A designed antibody against a MaoC dehydratase-like protein: interface swaps, step by step

The target is a MaoC dehydratase-like protein from Actinophytocola, with this sequence: MENLPELRLRPDLLDTVRYAAAMWEFQLLHFDHERARVEGLERSIVQGPLLGTYLARVLAPAGEVEHLEWRNHAVVPVGTDLVCGGTVDPETGAADVWIRNGDGTTVVTGSARVRS

The binder is an antibody Fv; H: marks its heavy chain and L: its light chain, each numbered sequentially from its first residue, and residues without a prefix belong to the target. Starting design: VH: EVQLQESGPSLVKPSQTLSLTCSVTGDSVAYYGRSWIRKFPGNKLEYMGYIDFRGDAEYHPSLKSRISITRDTSKNQHYLQLSSVTTEDTATYYCANYDLNYWGEGTLVTVSA VL: DIVLTQSPATLSVTPGDSVSLSCRASQSVRKNLHWYQQKSHESPRLLIKYTTESASGIPSRFSGSGSGTDFTLSINSVETEDFGMYFCQQSRSEPPTFGGGTKLEIK

Here is the predicted structure of the unmutated complex.
């Protein structure tokens, strides 16, 4: 297993709007910090599927992604610093990928297969 | 700083329901899933289950018929209920983050007549 | 369930010695193997996550290695504060499981 290059991001409100426009999905919880507070959250949150796209970006240096599945384990507030990474077996193309927040907590895990 | 603290009765009679509370400070149970783990006499650790950030629970298959994990986001607490206990359920009970990187202090629960 | 077998059960050492603790999985857990320390009357403390990654605040004398089914926690130059129980834990397959532990004690 070899380490994939790390991807460091801080999703902002513009990122959530761009995702919503691309996917035709508009919930105020992702755009309005005050609506998030009414729902018991500190601020607006990043869409789960948008986090999944970051895993695809982590995998891109390893080759063509043939399969990717993931699970979101936590809410990610807008403006959270994220580190995305993983490992790949260069012989089989099997990969494990992850996203961690600034506390080092793993907020997304995924598994994939890539063809180099 | 995230802190977790277990509370509840330290003695439970057989056939009763064991009920524990985990109180969380420093982050929100609405953001992160929480797990329950127990440690038996003899240092055997058992993962019991968790409740995810959506409020959906998953349980160890051996406990599924008698375990319930719930939460109250307004109180920032999550709860463990284990029904029909026997002396085999005597253990120290811990709450933790879903990925087990932060643990509570643990609370010893003894099941005896 | 994936069974994790830790060896030795007890390891007696003098402060300053370097030691290795073994964890063997009944089937591959790839790199999803984590190490915890538990001292008397304390909660488990994460030392190493994903085989090799030090948790925040962990002294550099702790390191992890391995993959698949065979894993090692190494303690370089044991200090008196290091005595206690050490557990491995896998997160590859549900449910997560723990090893039976290795007790590190003063010789």
């Amino acid at each position: 297993m070899e380490n994939l290059p790390e991807l460091r991001l801080r999703p902002d409100l513009l990122d959530t709007v761009r995702y919503a426009a691309a996917m035709w999905e508009f919930q105020l919880l992702h755009f309005d910090h005050e609506r998030a507070r009414v729902e018991g959250l500190e601020r607006s949150i990043v869409q789960g599927p948008l986090l999944g796209t970051y895993l695809a970006r982590v995998l891109a240096p390893a080759g063509e992604v043939e399969h990717l599945e993931w699970r979101n384990h936590a809410v990610v507030p807008v403006g959270t610093d994220l580190v995305c990474g993983g490992t790949v077996d260069p012989e089989t193309g099997a990969a494990d990928v992850w996203i961690r927040n600034g506390d080092g907590t793993t907020v997304v895990t995924g598994s994939a297969r890539v063809r180099s | 700083e995230v802190q977790l603290q277990e509370s509840g009765p330290s003695l439970v009679k057989p056939s009763q329901t064991l009920s524990l509370t985990c109180s969380v400070t420093g982050d929100s149970v609405a953001y992160y899933g929480r797990s329950w783990i127990r440690k038996f006499p003899g240092n055997k650790l058992e993962y019991m289950g968790y409740i995810d950030f959506r409020g959906d629970a998953e349980y160890h298959p051996s406990l599924k018929s008698r375990i319930s994990i719930t939460r109250d986001t307004s109180k920032n607490q999550h709860y463990l209920q284990l029904s029909s206990v026997t002396t085999e359920d005597t253990a120290t009970y811990y709450c933790a983050n879903y990925d087990l990187n932060y643990w509570g202090e643990g609370t010893l629960v003894t099941v005896s007549a | 369930d994936i069974v994790l077998t830790q060896s030795p059960a007890t390891l007696s050492v003098t402060p300053g010695d370097s030691v290795s603790l073994s964890c063997r999985a009944s089937q591959s857990v790839r790199k999803n193997l984590h190490w915890y320390q538990q001292k008397s009357h304390e909660s488990p403390r994460l030392l190493i996550k994903y085989t090799t990654e030090s948790a925040s605040g962990i002294p550099s004398r702790f390191s992890g290695s391995g993959s698949g089914t065979d894993f090692t926690l190494s303690i370089n130059s044991v200090e008196t504060e290091d005595f206690g129980m050490y557990f491995c834990q896998q997160s590859r397959s549900e449910p997560p499981t723990f090893g039976g532990g290795t007790k590190l004690e003063i010789k």

Every structure and every verdict on binding below was computed, and nothing was measured in the laboratory.

Step 1. Three heavy-chain swaps were made together: H:Y31V, H:Y32W and H:D99N. H:Y31, in CDR-H1, lay against target L41, V75 and P77, and its side chain hydrogen-bonded to the backbone of target E42, while its own backbone paired with that of V75. Its neighbor H:Y32 contacted target A74 and T105 and hydrogen-bonded to N101. H:D99, in CDR-H3, only grazed target T105 and T106. The triple swap ranked far worse than the starting design, which remained the working design. The model could not place the new side chains reliably, so their contacts cannot be read. Valine cannot supply tyrosine's side-chain hydrogen bond, which may have contributed, but the three effects cannot be separated.

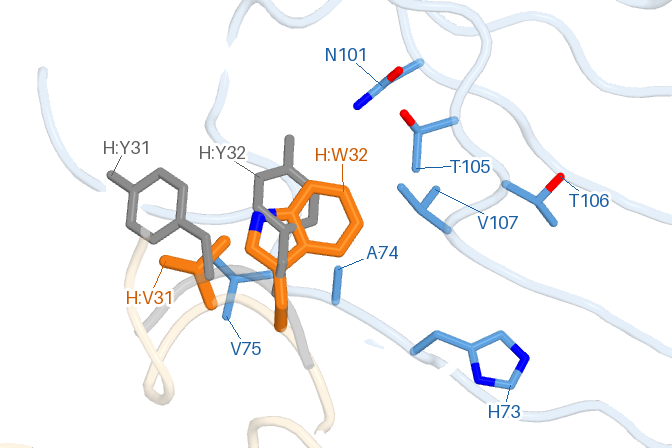
This close-up shows H:Y31V and H:Y32W near target H73, A74, V75, N101 and T105, with old side chains in gray, new ones in orange and target residues in blue. These views use one predicted model apiece and draw its polar contacts as dashes; the text counts only contacts that most of the models share.

Step 2. The next set was H:Y98L, H:N101G and L:K31M. H:Y98, in CDR-H3, sat against target H73 and T105, and its side chain hydrogen-bonded to the backbone of T106. H:N101 made slight contact with target T105, and L:K31, in CDR-L1, made slight contact with M1. Predicted binding was far weaker, and the working design was kept. Again the new side chains had no dependable placement. Leucine has no hydroxyl to replace tyrosine's hydrogen bond, a possible factor, though no single swap can be blamed.

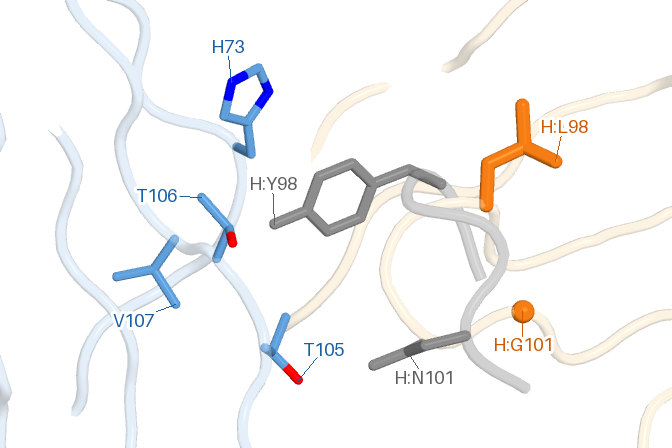
This close-up shows H:Y98L and H:N101G beside target H73, T105 and T106.

Step 3. H:F53L was tried alone. H:F53, in CDR-H2, covered target N72, H73, A74 and V75. The swap scored below the working design, which did not change. H:L53 still met N72, H73 and A74 but lost V75. Nearby, H:Y32 gave up its hydrogen bond to target N101 and its contact with T105, although H:G33 and H:Y50 each gained a hydrogen bond with H73. Leucine probably covers this patch less fully than the larger, flat phenylalanine ring.

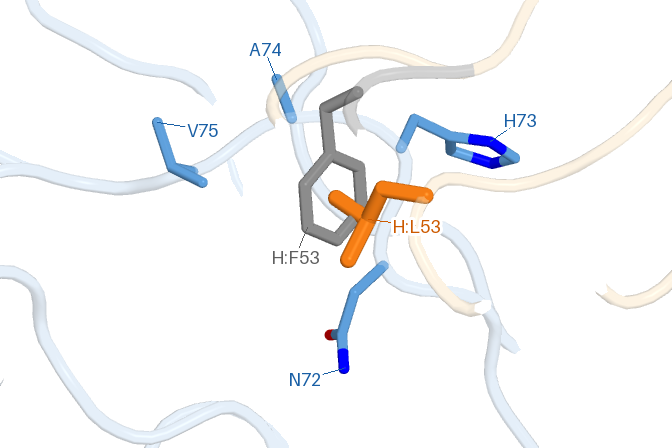
This close-up shows H:F53L over target N72, H73, A74 and V75.

Step 4. H:Y98S changed the CDR-H3 tyrosine that touched target H73 and T105 and hydrogen-bonded to the backbone of T106. Predicted affinity was lower, and the swap was not carried forward. H:S98 held no lasting contact with the target. The likely reason is size: serine is too small to replace the tyrosine's contacts.

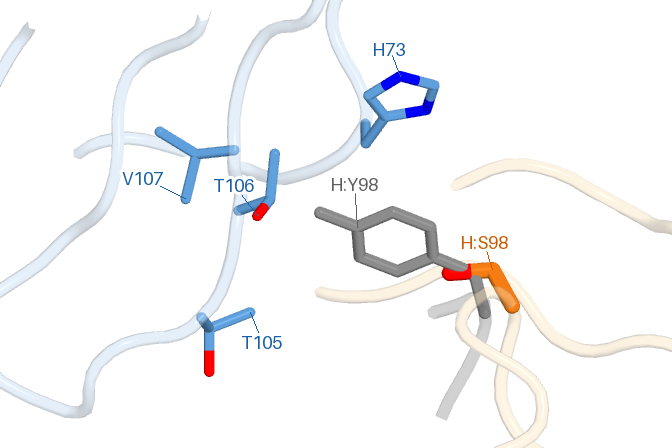
This close-up shows H:Y98S near target H73, T105 and T106.

Step 5. H:G33D put an acid in CDR-H1, where glycine had only brushed target H73. The swap was predicted to be tolerated, scoring level with the working design, which was left as it was. H:D33 contacted H73 closely, with one hydrogen bond from its side chain and another between the two backbones. H:D99 also gained a hydrogen bond to the backbone of T106. Against that, H:Y98 lost T105 and its bond to T106, and L:R92 lost its salt bridge with target D96. Gains and losses may simply have balanced.

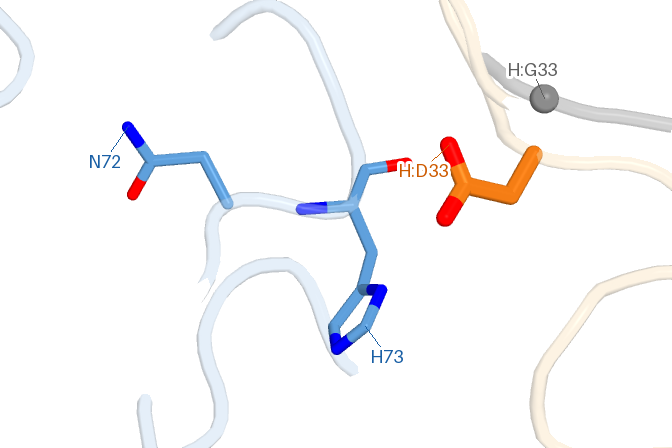
This close-up shows H:G33D beside target N72 and H73.

Step 6. H:N101Q lengthened a CDR-H3 side chain that had only a marginal contact with target T105. The result was no real change in predicted binding, and the swap was not adopted. H:Q101 touched T105 just as lightly. A residue so little engaged probably has little to lose, and both side chains are polar amides.

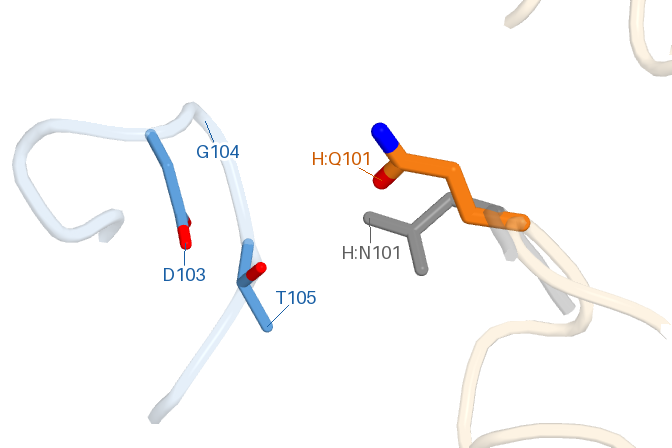
This close-up shows H:N101Q near target D103, G104 and T105.

Step 7. H:G33D returned, now with H:R34W in CDR-H1 and L:T51A in CDR-L2. H:G33 had just skimmed target H73, while H:R34 and L:T51 had no steady contact with the target. Together they ranked better than the working design and replaced it. H:D33 again made its paired hydrogen bonds with H73, and H:D99 now lay against T106, hydrogen-bonding to both its side chain and its backbone. H:Y98 lost T105 and its bond to T106, and L:K49 lost a hydrogen bond to the backbone of G104. Since H:G33D alone had made no clear difference, the partners or the combination probably mattered, but neither H:W34 nor L:A51 touched the target steadily, so the contacts do not say how.

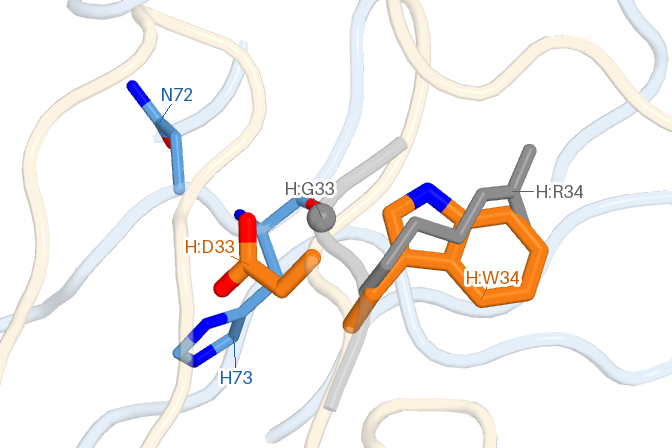
This close-up shows H:G33D and H:R34W near target N72 and H73.

Step 8. H:A30V and L:Y50F were paired. H:A30, in CDR-H1, lightly met target V75; L:Y50, in CDR-L2, lay against R100. The pair was predicted to be severely damaging, and the working design stood. Neither new side chain was placed with confidence. Both changes are modest in size, and the contacts do not explain so large a loss or show which swap caused it.

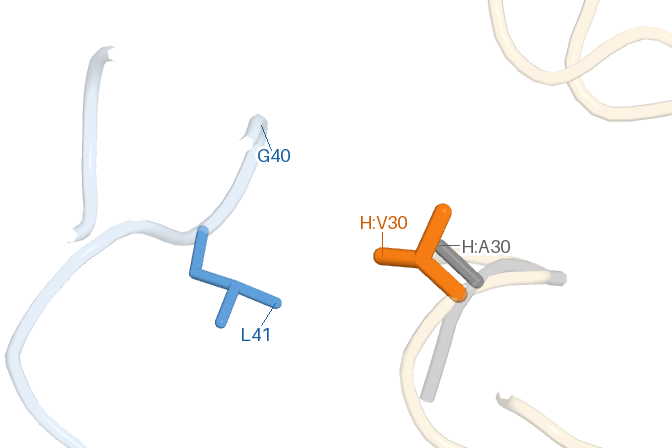
This close-up shows H:A30V near target G40 and L41.

Step 9. H:D99H replaced the CDR-H3 acid that, in the working design, contacted target T106 and hydrogen-bonded to its side chain and backbone. The swap ranked worse and was dropped. H:H99 kept the contact with T106 and the bond to its backbone, and it added contact with H73, but the bond to the T106 side chain was gone. That lost bond is the likeliest cause the contacts offer.

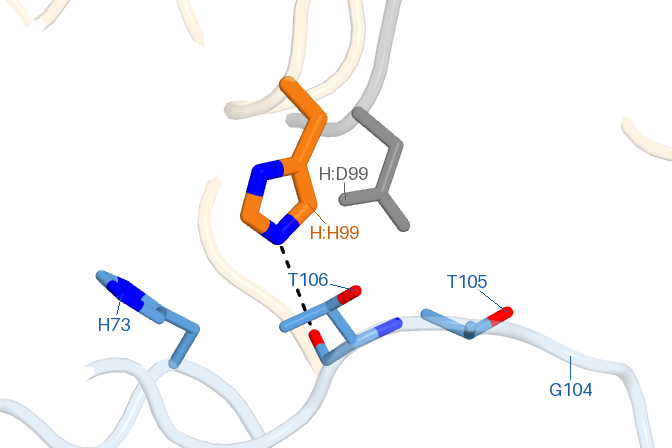
This close-up shows H:D99H near target H73, G104, T105 and T106.

Step 10. H:Y31H was combined with H:Y98I. H:Y31 lay against target L41 and V75, hydrogen-bonded to the backbone of E42 and paired backbone to backbone with V75. H:Y98 now touched only H73. Predicted affinity was far lower, and the working design was retained. The new contacts could not be resolved. Histidine, like the valine of Step 1, lacks tyrosine's hydroxyl, which may matter here, but H:Y98I could share the blame.

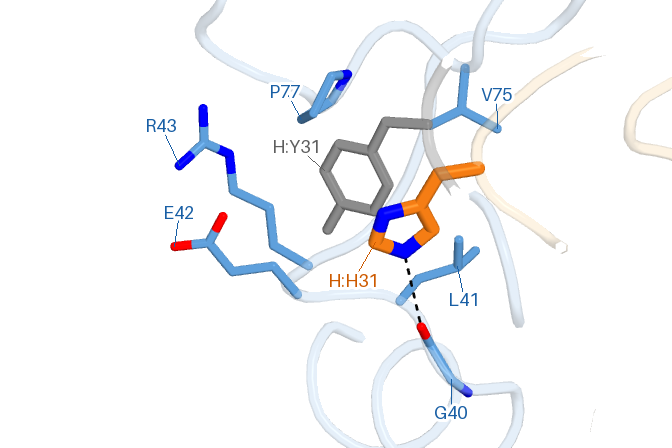
This close-up shows H:Y31H near target L41, E42, V75 and P77.

Step 11. Two CDR-H2 residues changed at once, H:Y50Q and H:F53T. H:Y50 contacted target R71 and hydrogen-bonded to it, while H:F53 covered N72, H73, A74 and V75. Predicted binding was weaker, and neither swap was kept. H:Q50 scarcely met R71, and H:T53 reached only A74 and V75. H:Y32 also lost its bond to target N101, and H:D99 lost its contact and side-chain bond with T106. Two smaller, non-aromatic side chains probably left the surface less well covered, though their shares are unknown.

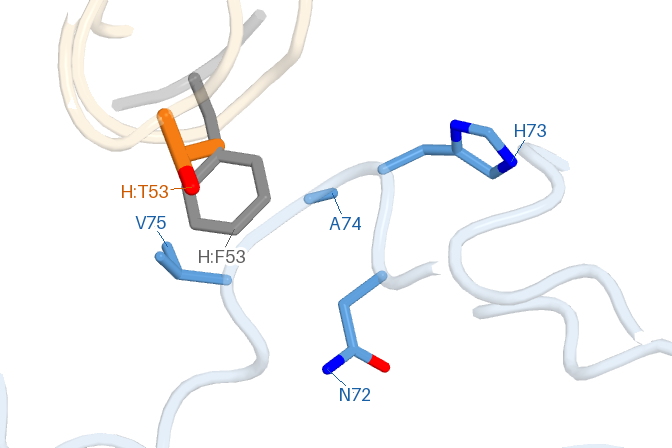
This close-up shows H:F53T over target N72, H73, A74 and V75.

Step 12. H:D33Y and H:Y98R both altered the surroundings of target H73. H:D33 touched this histidine and held it by side-chain and backbone hydrogen bonds, and H:Y98 rested against it. The pair scored far below the working design, which carried on unchanged. No reliable arrangement emerged for either new residue. The swaps removed a negative charge near the histidine and added a positive one, which may have been unfavorable, but the two effects remain tangled.

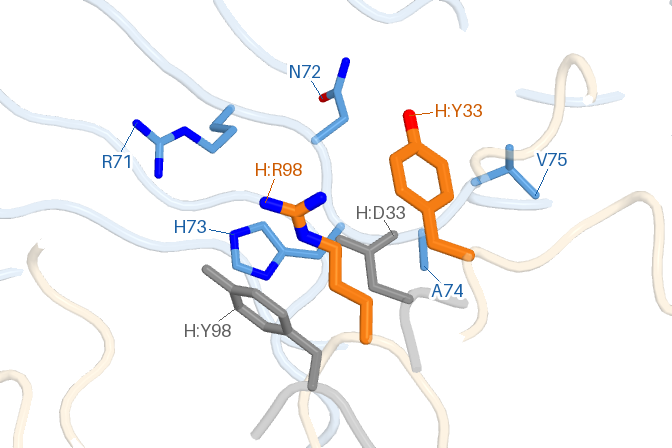
This close-up shows H:D33Y and H:Y98R near target R71, N72, H73, A74 and V75.

Step 13. H:Y98N was joined by L:A55L in CDR-L2. H:Y98 had contact only with target H73, and L:A55 had none that lasted. The pair was predicted to be advantageous and became the new working design. H:N98 merely grazed H73, and L:L55 still made no steady contact. With H:D99 already bonded to T106, the tyrosine may have been easier to give up than in Step 4, but the contacts do not account for the gain or divide it between the swaps.

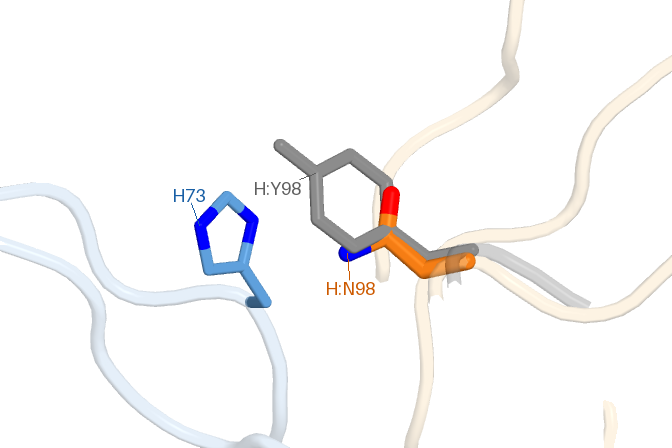
This close-up shows H:Y98N near target H73.

Step 14. H:F53G and L:K31I came next. H:F53 still covered target N72, H73, A74 and V75, and L:K31 lay against M1. Predicted binding was far weaker, and the working design was not altered. The model gave no trustworthy position for either residue. Glycine has no side chain with which to cover the patch, a probable part of the loss, but L:K31I was never tested apart.

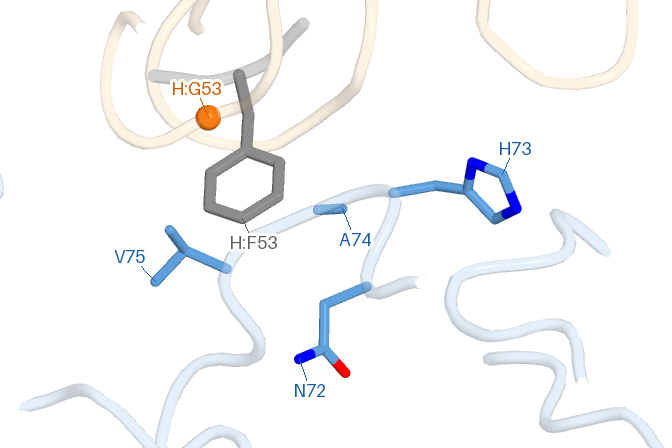
This close-up shows H:F53G near target N72, H73, A74 and V75.

Step 15. H:Y32F removed only a hydroxyl from the CDR-H1 tyrosine that contacted target A74 and T105 and hydrogen-bonded to N101. The swap ranked about level with the working design and was not taken up. H:F32 kept A74 and T105 and lost the bond to N101. The aromatic ring probably matters more here than the hydroxyl.

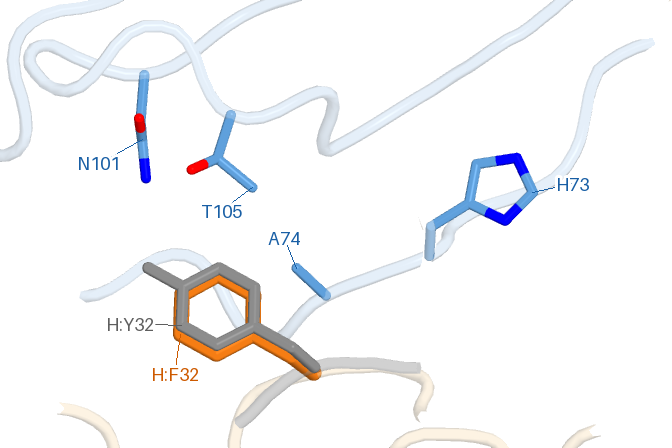
This close-up shows H:Y32F near target H73, A74, N101 and T105.

Step 16. H:Y32R was combined with H:F53G. H:Y32 touched target A74 and T105 and bonded to N101, and H:F53 covered N72, H73, A74 and V75. The pair was predicted to be badly damaging, so the working design remained in place. Their new contacts were too uncertain to describe. Two aromatic rings were lost side by side, which plausibly uncovered much of the same patch, though the cost of each is unknown.

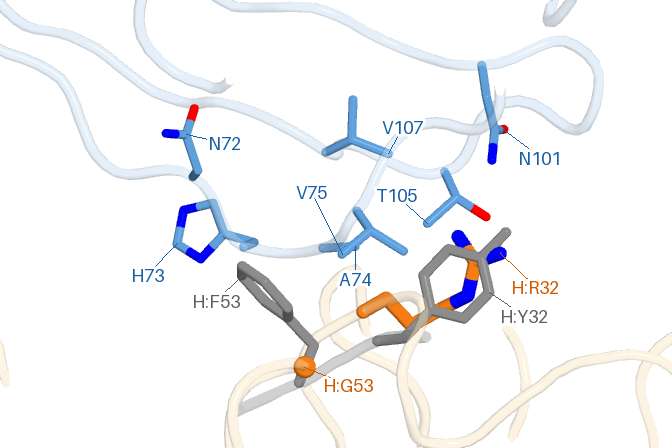
This close-up shows H:Y32R and H:F53G near target N72, H73, A74, V75, N101 and T105.

Step 17. L:R92K exchanged one positive CDR-L3 residue for another. L:R92 had only a faint contact with target D96. The swap scored above the working design and was adopted. L:K92 made no steady contact of its own, while H:Y50 gained contact with R71 and H:Y31 lost P77. Keeping the positive charge may have helped the swap to be accepted, but the contacts do not clearly explain the improvement.

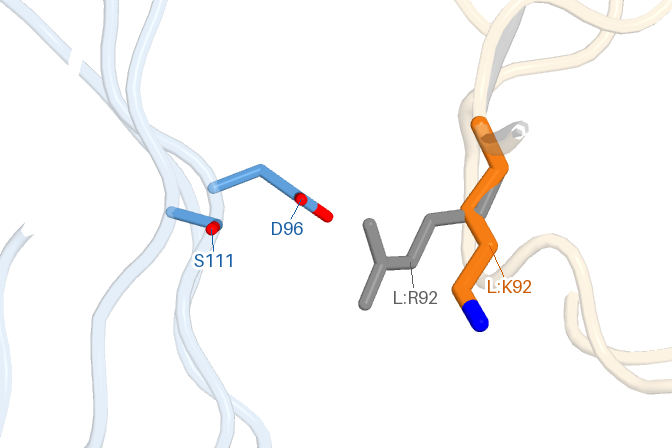
This close-up shows L:R92K near target D96 and S111.

The last working design was the best overall, and its predicted binding was far stronger than that of the starting design. It carries H:G33D, H:R34W, H:Y98N, L:T51A, L:A55L and L:R92K. Final design: VH: EVQLQESGPSLVKPSQTLSLTCSVTGDSVAYYDWSWIRKFPGNKLEYMGYIDFRGDAEYHPSLKSRISITRDTSKNQHYLQLSSVTTEDTATYYCANNDLNYWGEGTLVTVSA VL: DIVLTQSPATLSVTPGDSVSLSCRASQSVRKNLHWYQQKSHESPRLLIKYATESLSGIPSRFSGSGSGTDFTLSINSVETEDFGMYFCQQSKSEPPTFGGGTKLEIK

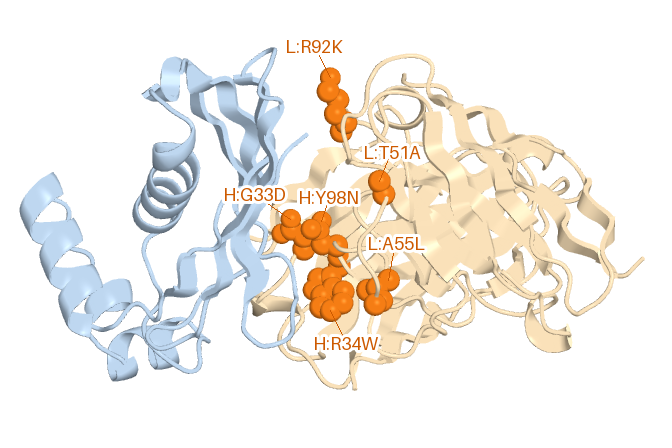
The whole final complex is shown with the target in pale blue, the binder in pale orange and the side chains that differ from the start as orange spheres.

What this target wants from a binder, as far as the predictions favor anything, is an aromatic heavy-chain surface over target N72 to V75, with well-placed polar and charged groups around it. H:53 calls for a large aromatic: leucine alone was worse, and threonine and glycine failed in company. H:32 needs its ring, with phenylalanine tolerated and arginine doubtful. H:31 appears to favor tyrosine, against L41, V75 and the backbone of E42, although valine and histidine were tried only alongside other swaps.

Near target H73, an acid at H:33 is favored within the successful combination but was neutral alone. Aspartate at H:99 suits T106, and histidine there was worse. H:98 depends on its surroundings: serine hurt the starting design, while asparagine, paired with L:A55L, was part of a later gain. Leucine, isoleucine and arginine there appeared only in failed combinations.

On the light chain, the final model pairs opposite charges: L:E53 with target R100, L:E94 with R71 and L:R30 with D96. These residues were never swapped, so keeping them is a sensible inference, not a tested rule. Lysine is favored at L:92. The predictions advise against stripping the aromatic residues from H:53 and H:32 together, and they leave open why several residues without steady target contact accompanied gains.